Scientist: How does a small helical binder cover a greasy protein surface while also satisfying the polar and charged groups around it?

Colleague: That is the problem posed by this transcriptional regulator from Eubacteriales, or possibly one domain of it. The site is mostly helical and rich in aromatic side chains. All structures and binding effects here are computed estimates, not measurements.

Scientist: The target sequence is: MSEYLTEWFQGFEKGINSLDQKAKESFFYSCGRNCVEIGVKKVYEELYIDSGKKLDTFFLRLNEMKTVGGEIVNPGKVYDITFSHCVCELHRQGYIHSDCICECSRQSIIHVMKSLEPELQMQVDKISTVLGGGKECRFRISIEEDA

The starting 78-residue minibinder is: NPAVRYMVEQLEKLKEIVRKHYEGEEKRILLMVIEGFINLVKAEGPEAVLEHLRALKEFFEKAGDKEAAEILEDVLNN

Computed backbone of the complex, before any changes:
Amino acid sequence: MSEYLTEWFQGFEKGINSLDQKAKESFFYSCGRNCVEIGVKKVYEELYIDSGKKLDTFFLRLNEMKTVGGEIVNPGKVYDITFSHCVCELHRQGYIHSDCICECSRQSIIHVMKSLEPELQMQVDKISTVLGGGKECRFRISIEEDA
Amino acid sequence: NPAVRYMVEQLEKLKEIVRKHYEGEEKRILLMVIEGFINLVKAEGPEAVLEHLRALKEFFEKAGDKEAAEILEDVLNN
Repeated sequence: MSEYLTEWFQGFEKGINSLDQKAKESFFYSCGRNCVEIGVKKVYEELYIDSGKKLDTFFLRLNEMKTVGGEIVNPGKVYDITFSHCVCELHRQGYIHSDCICECSRQSIIHVMKSLEPELQMQVDKISTVLGGGKECRFRISIEEDA
Repeated sequence: NPAVRYMVEQLEKLKEIVRKHYEGEEKRILLMVIEGFINLVKAEGPEAVLEHLRALKEFFEKAGDKEAAEILEDVLNN
């Protein structure tokens, strides 16, 4: 039953939190991809097409969604995607209490953005998370110019 | 690397045991976790996961899943 799984996750969080960033990226890569492949990726793809395939428009239109927000930090170059609450089922079910799971979200964002623009070079940084003590989850997407 | 390949093979077998023995949320979570460890072993080598696998073996022992625990015993003793 979930009681034993909850106990296991207590040790898991400690161990995963001690890993460097590259190791966390490797662990959560498949988690992030699989999380969005079920359905939400198509919602973003449709919104992007409806935005004329323009990133400025796409990020502003994220604010039309209920669980997501978007900001233009630097037009054509830097954008933020935001979530007002932690939506991770592992947190909602009581299994995870630290922001180690937010690497899964970062990987999901990378996967979605590559789906929208396969040739685009980008970096996604974790700016804040609710599990890390912030008011919201915020990830910054920076477009690399040599692509 | 033979040690990485062996551990990956055993963790793939563990995934099959989980598919047979667990359902719903517990199955999804366990498969996600084991897949994450496979990725980590490939990236960092076996030593990066040993402590986590010991804890996971303890989970299977408490759950009464001797088949899953034996896979992890074999991994941890090699």

How do they meet?

Colleague: The binder's second and third helices cover the target's L5, W8, F9, F12 and F27, with polar contacts toward the edges. Each trial mutates the template, meaning the best binder so far, and is compared with it.

Scientist: Is the H52R+L56R variant a stronger or weaker binder than the template?

Colleague: Weaker, by prediction. In the template's third helix, H52 rests against the target's F12, G15 and I16, and L56 against its W8. The variant has no reliable placement, perhaps because long, charged side chains suit this nonpolar patch poorly.

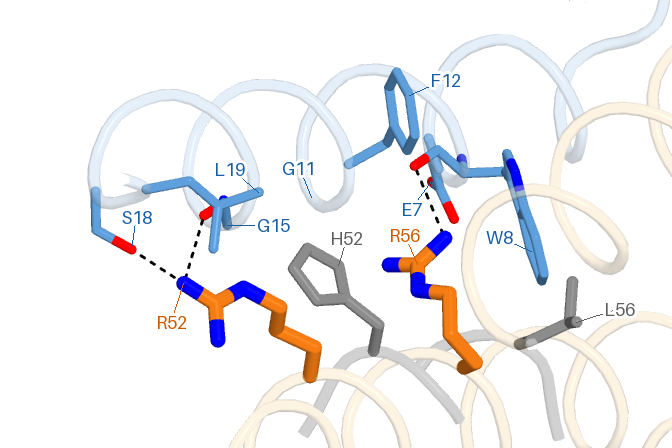
H52R+L56R near the target's W8, F12 and G15, with old side chains gray, new ones orange and target residues blue. The close-ups each come from a single predicted structure, whose polar contacts are dashed; only those that persist from model to model count as bonds in the text.

Scientist: What happens to affinity with E26D+A55N?

Colleague: Predicted affinity holds steady. Position 26, in the second helix, grazes the target's M1, S2 and L5 either way, and aspartate also brushes Y95. Position 55, in the third helix, only skims the target's W8 before and after. The template stays.

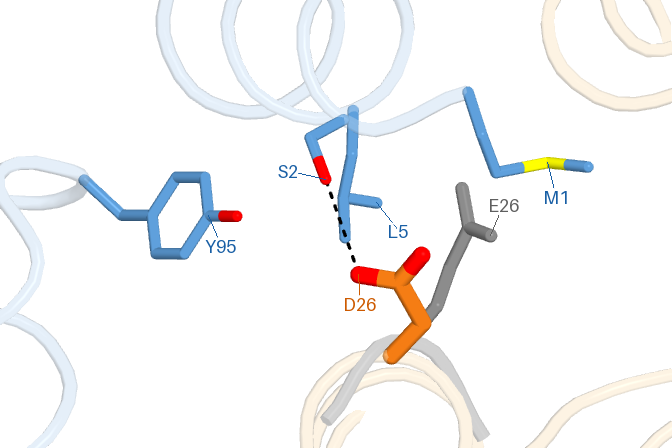
E26D beside the target's M1, S2, L5 and Y95.

Scientist: Is E25S+A55N likely to strengthen binding?

Colleague: No, it is predicted to be neutral. Serine gives up E25's faint contact with the target's Q93 and Y95, and the binder's I29 loses touch with the target's L5. These contacts apparently matter little here.

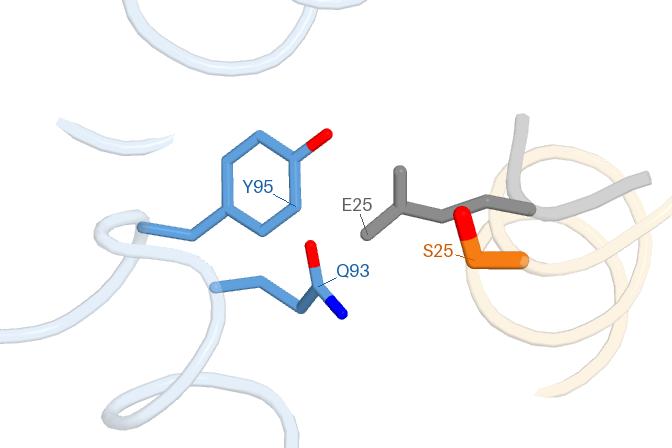
E25S near the target's Q93 and Y95.

Scientist: Is H52L+K62E stronger or weaker?

Colleague: Neither, it is modelled about on par. Leucine keeps only the target's G15 among histidine's partners. Position 62, in the third helix, still meets the target's Y4, but its salt bridge with E7 becomes a pairing of like charges. A new hydrogen bond from the binder's A55 backbone to the target's W8 may compensate.

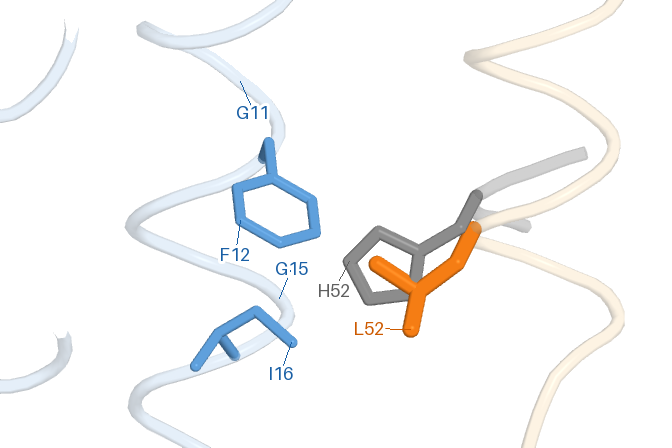
H52L facing the target's F12, G15 and I16.

Scientist: What does E25D+I29R+L56D do to affinity?

Colleague: Computed affinity falls sharply, and the binder finds no dependable position. E25 is peripheral, but I29 nestles among the target's L5, F9, L90 and Y95, and L56 covers its W8. Burying charges at those two spots is a plausible cause, since they would have to shed water.

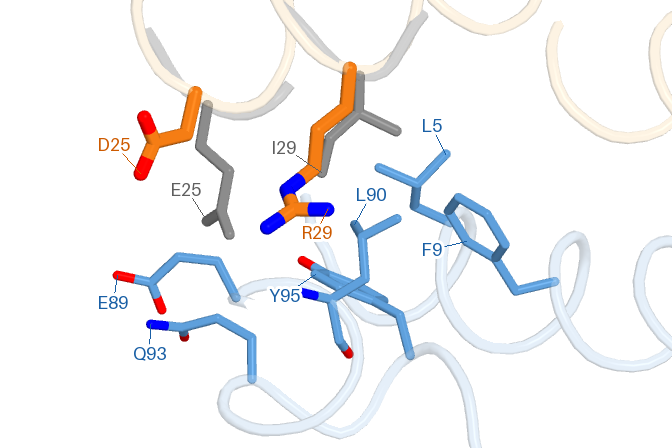
I29R+E25D laid onto the earlier design's pose, near the target's L5, F9, L90 and Y95.

Scientist: Is M32A+E44R+K62R likely to help?

Colleague: No, it is probably neutral, going by the predictions. Alanine loses M32's contact with the target's C31 and L90. At the end of the second helix, R44 turns a repulsion with the target's D20 into a salt bridge, while R62 preserves lysine's contacts. Loss and gain may cancel, and the template stays.

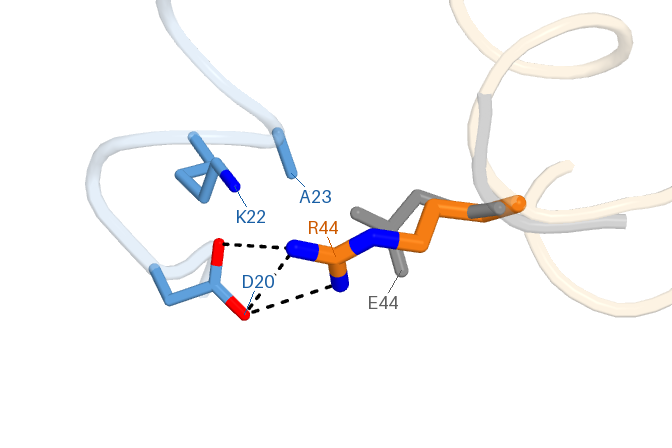
E44R beside the target's D20, K22 and A23.

Scientist: Does G36K+F37W bind more strongly or more weakly?

Colleague: Much more weakly, in the prediction, with no trustworthy arrangement. Midway along the second helix, G36 lies just within reach of the target's F27, and F37 fits against its W8 and F27. Enlarging both may hold the surfaces apart.

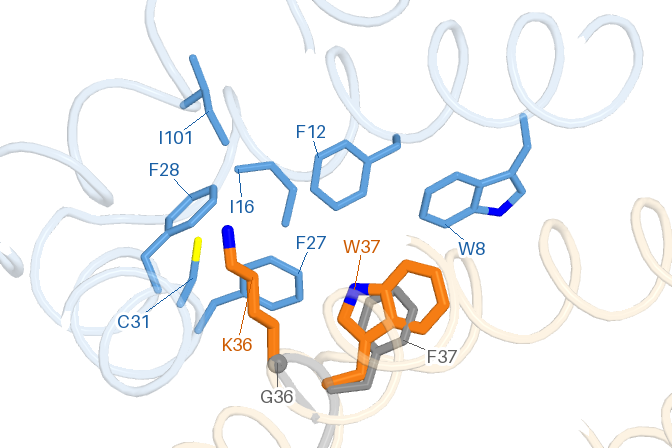
G36K+F37W laid onto the earlier design's pose, among the target's W8, F12, F27 and C31.

Scientist: What happens to affinity with F37N+K62E?

Colleague: It is predicted to fall, and the binding geometry becomes uncertain. K62E was tolerated alongside H52L, so suspicion rests on F37N. A small polar amide would be a poor substitute for a ring against the target's W8 and F27.

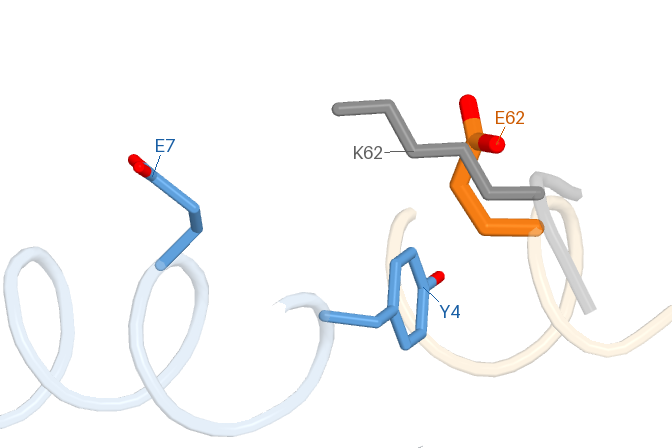
K62E next to the target's Y4 and E7.

Scientist: Is E26D+N39S likely to strengthen binding?

Colleague: No, it is expected to weaken it, with no clear bound arrangement. N39, in the second helix, hydrogen-bonds to the target's S30 and the backbone of S26. Serine may be too short to bridge them. E26D appeared earlier without harm, making N39S the likelier cause.

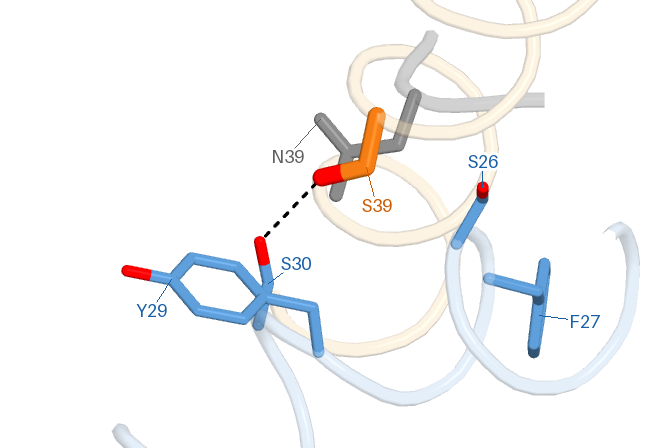
N39S near the target's S26 and S30.

Scientist: Is E25S+H52F stronger or weaker?

Colleague: Stronger, by prediction, so it becomes the template. F52 meets the target's F12, G15 and I16 as histidine did, but a wholly nonpolar ring plausibly suits them better. S25 only brushes the target's E89 and Q93, and the binder's I29 again loses the target's L5. E25S was in a neutral pair before, which points toward H52F without isolating it.

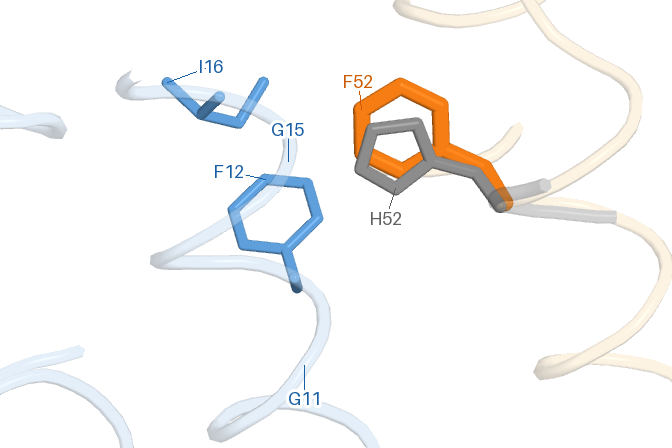
H52F against the target's F12, G15 and I16.

Scientist: What becomes of affinity with E26A+F52Y+F59W?

Colleague: Predicted affinity drops steeply, and the complex is poorly defined. In this template, E26 touches the target's M1 and hydrogen-bonds to its S2 backbone, which an alanine side chain cannot do. Tyrosine brings a hydroxyl to a greasy patch, and tryptophan adds bulk where F59, in the third helix, meets the target's Y4 and L5. Any could be responsible.

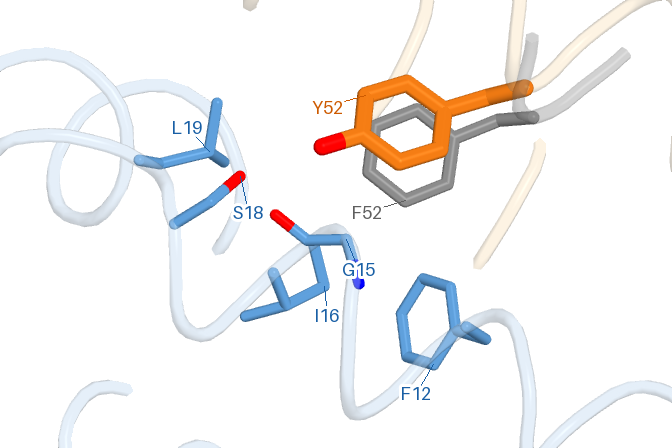
F52Y near the target's F12, G15, I16 and L19.

Scientist: Is F37W+E44K likely to improve binding?

Colleague: No, the prediction is weaker binding, with no settled placement. Lysine should complement the target's D20, as arginine did. Tryptophan at 37 has now appeared in two losing variants, suggesting that the space by the target's W8 and F27 fits phenylalanine better.

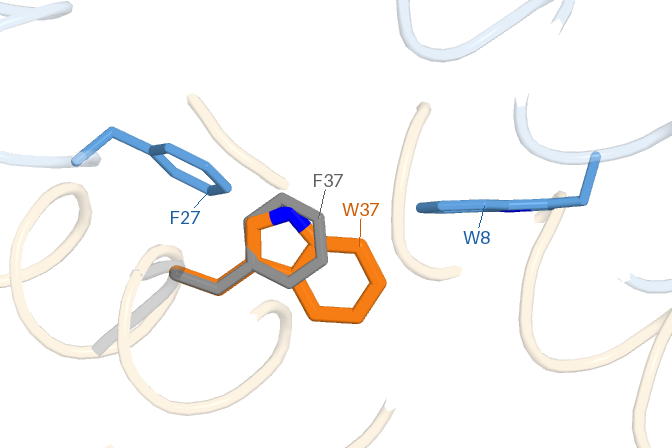
F37W beside the target's W8 and F27.

Scientist: Is F52I+K62E+N78Q stronger or weaker?

Colleague: Weaker, as modelled. Isoleucine touches the target's W8 and G15 but loses F12 and I16, and E62 again faces the target's negative E7. Position 78, the binder's last residue, stays clear of the target. The binder's A55 and F59 gain contact with the target's W8, apparently too little to offset those changes.

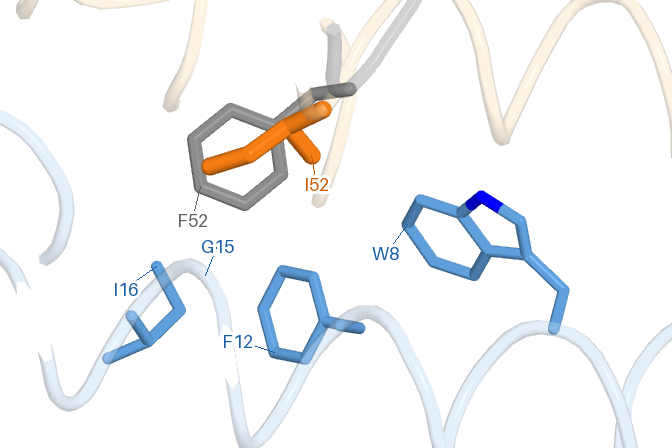
F52I among the target's W8, F12, G15 and I16.

Scientist: What happens to affinity with M32R+K62I?

Colleague: Computed affinity falls, and the binder's position is left in doubt. Arginine brings charge to where M32 meets the target's C31 and L90, while isoleucine cannot form K62's salt bridge. Other variants tolerated losing either original contact, so the added charge may be the problem.

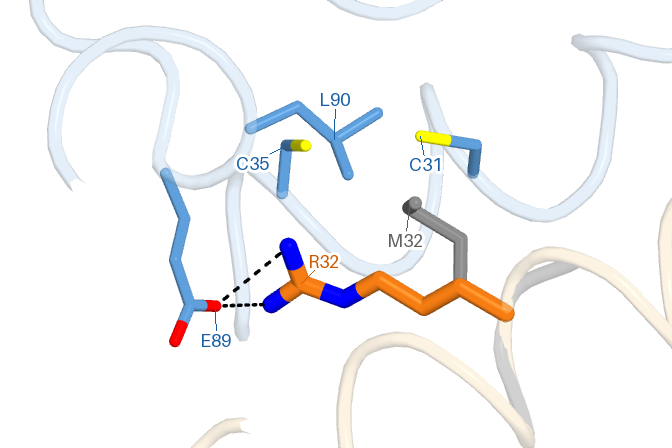
M32R near the target's C31, E89 and L90.

Scientist: Is I29A+A55N likely to strengthen binding?

Colleague: Yes, a large gain is predicted, and this becomes the template. A29 keeps the target's F9 and Y95 but releases L90. Meanwhile the binder's E26 trades the target's M1 for L5, R28 reaches the target's E89, and V33 reaches its F12. A smaller side chain may let the second helix settle closer. N55 still only skims the target's W8 and was in two neutral pairs, so I29A is the likelier driver.

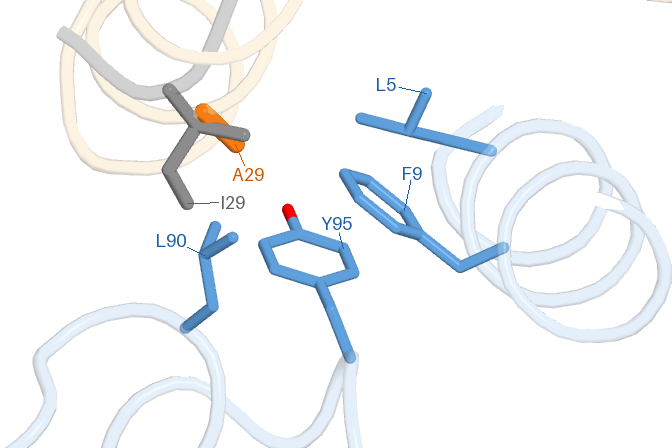
I29A among the target's L5, F9, L90 and Y95.

Scientist: Is E26D+E44K+N78Q stronger or weaker?

Colleague: Stronger, in the prediction, and all three mutations enter the template. D26 keeps the hydrogen bond to the target's S2 backbone, touches M1 and L5, and now hydrogen-bonds to Y95, as does the binder's S25. K44 replaces repulsion with a salt bridge to the target's D20, while Q78 makes no lasting contact. The credit cannot be divided, but E26D showed no benefit earlier, so any contribution may depend on the intervening mutations.

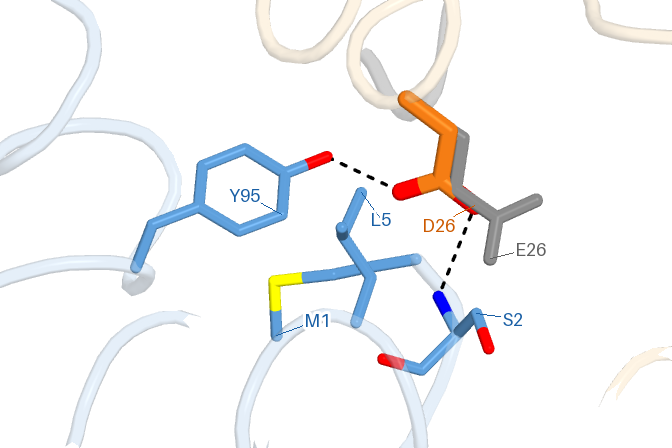
E26D beside the target's M1, S2, L5 and Y95.

Scientist: What does L30I+L56G do to affinity?

Colleague: Predicted affinity falls. Position 30, in the second helix, touches the target's L5 either way, but glycine leaves its W8 almost uncovered and may loosen the third helix. The binder's F52 gains a backbone hydrogen bond to that W8, while D26 and V33 lose the target's M1 and F27, respectively. The template stays.

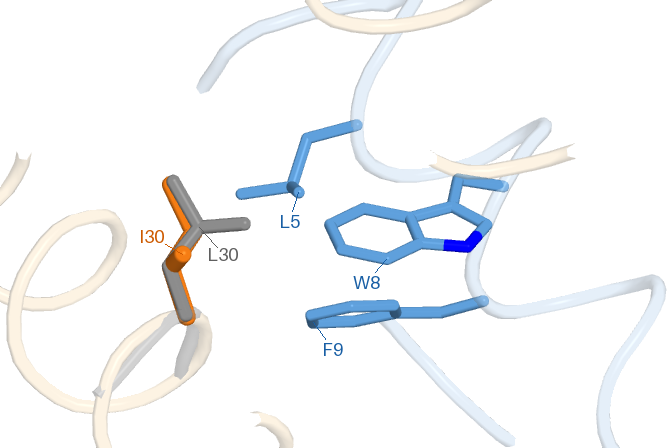
L30I near the target's L5, W8 and F9.

Scientist: Which design comes out best overall?

Colleague: The one carrying E25S+E26D+I29A+E44K+H52F+A55N+N78Q. It is predicted to bind far better than the start, with a confidently modelled interface.

Its sequence is: NPAVRYMVEQLEKLKEIVRKHYEGSDKRALLMVIEGFINLVKAKGPEAVLEFLRNLKEFFEKAGDKEAAEILEDVLNQ

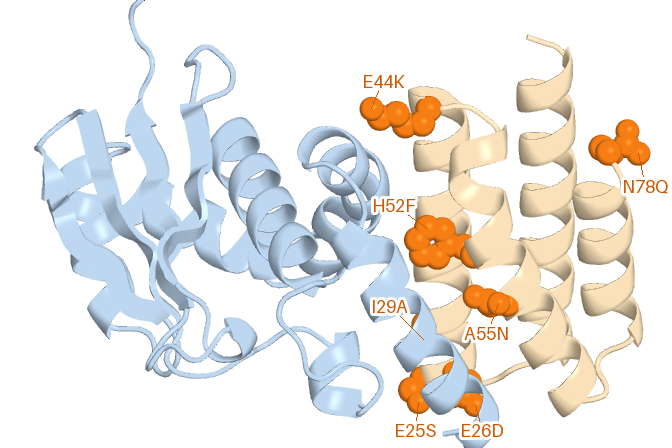
The whole final complex, with the target pale blue, the binder pale orange and side chains that differ from the start as orange spheres.

Scientist: So what does this target want from a binder?

Colleague: The predictions favor a closely fitted nonpolar center. The binder's V33, F37, F52 and L56 cover the target's patch around W8 and F12, flanked by L30 and F59 at its L5, L40 at its F27, and M32 at its C31 and L90. Phenylalanine looks best at 37 and 52, while small residues appear to suit 29 and 36.

Around that center, they favor short polar side chains at 25 and 26 for the target's Y95, asparagine at 39 for its S26 and S30, and positive charges at 28 and 44 for its E89 and D20. Position 62 seems more forgiving.

Since the mutations came in groups, these assignments are inferences. With that caution, the predictions argue against charges at 29, 32, 52 or 56, larger rings at 37, 52 or 59, and shrinking F37, N39 or L56.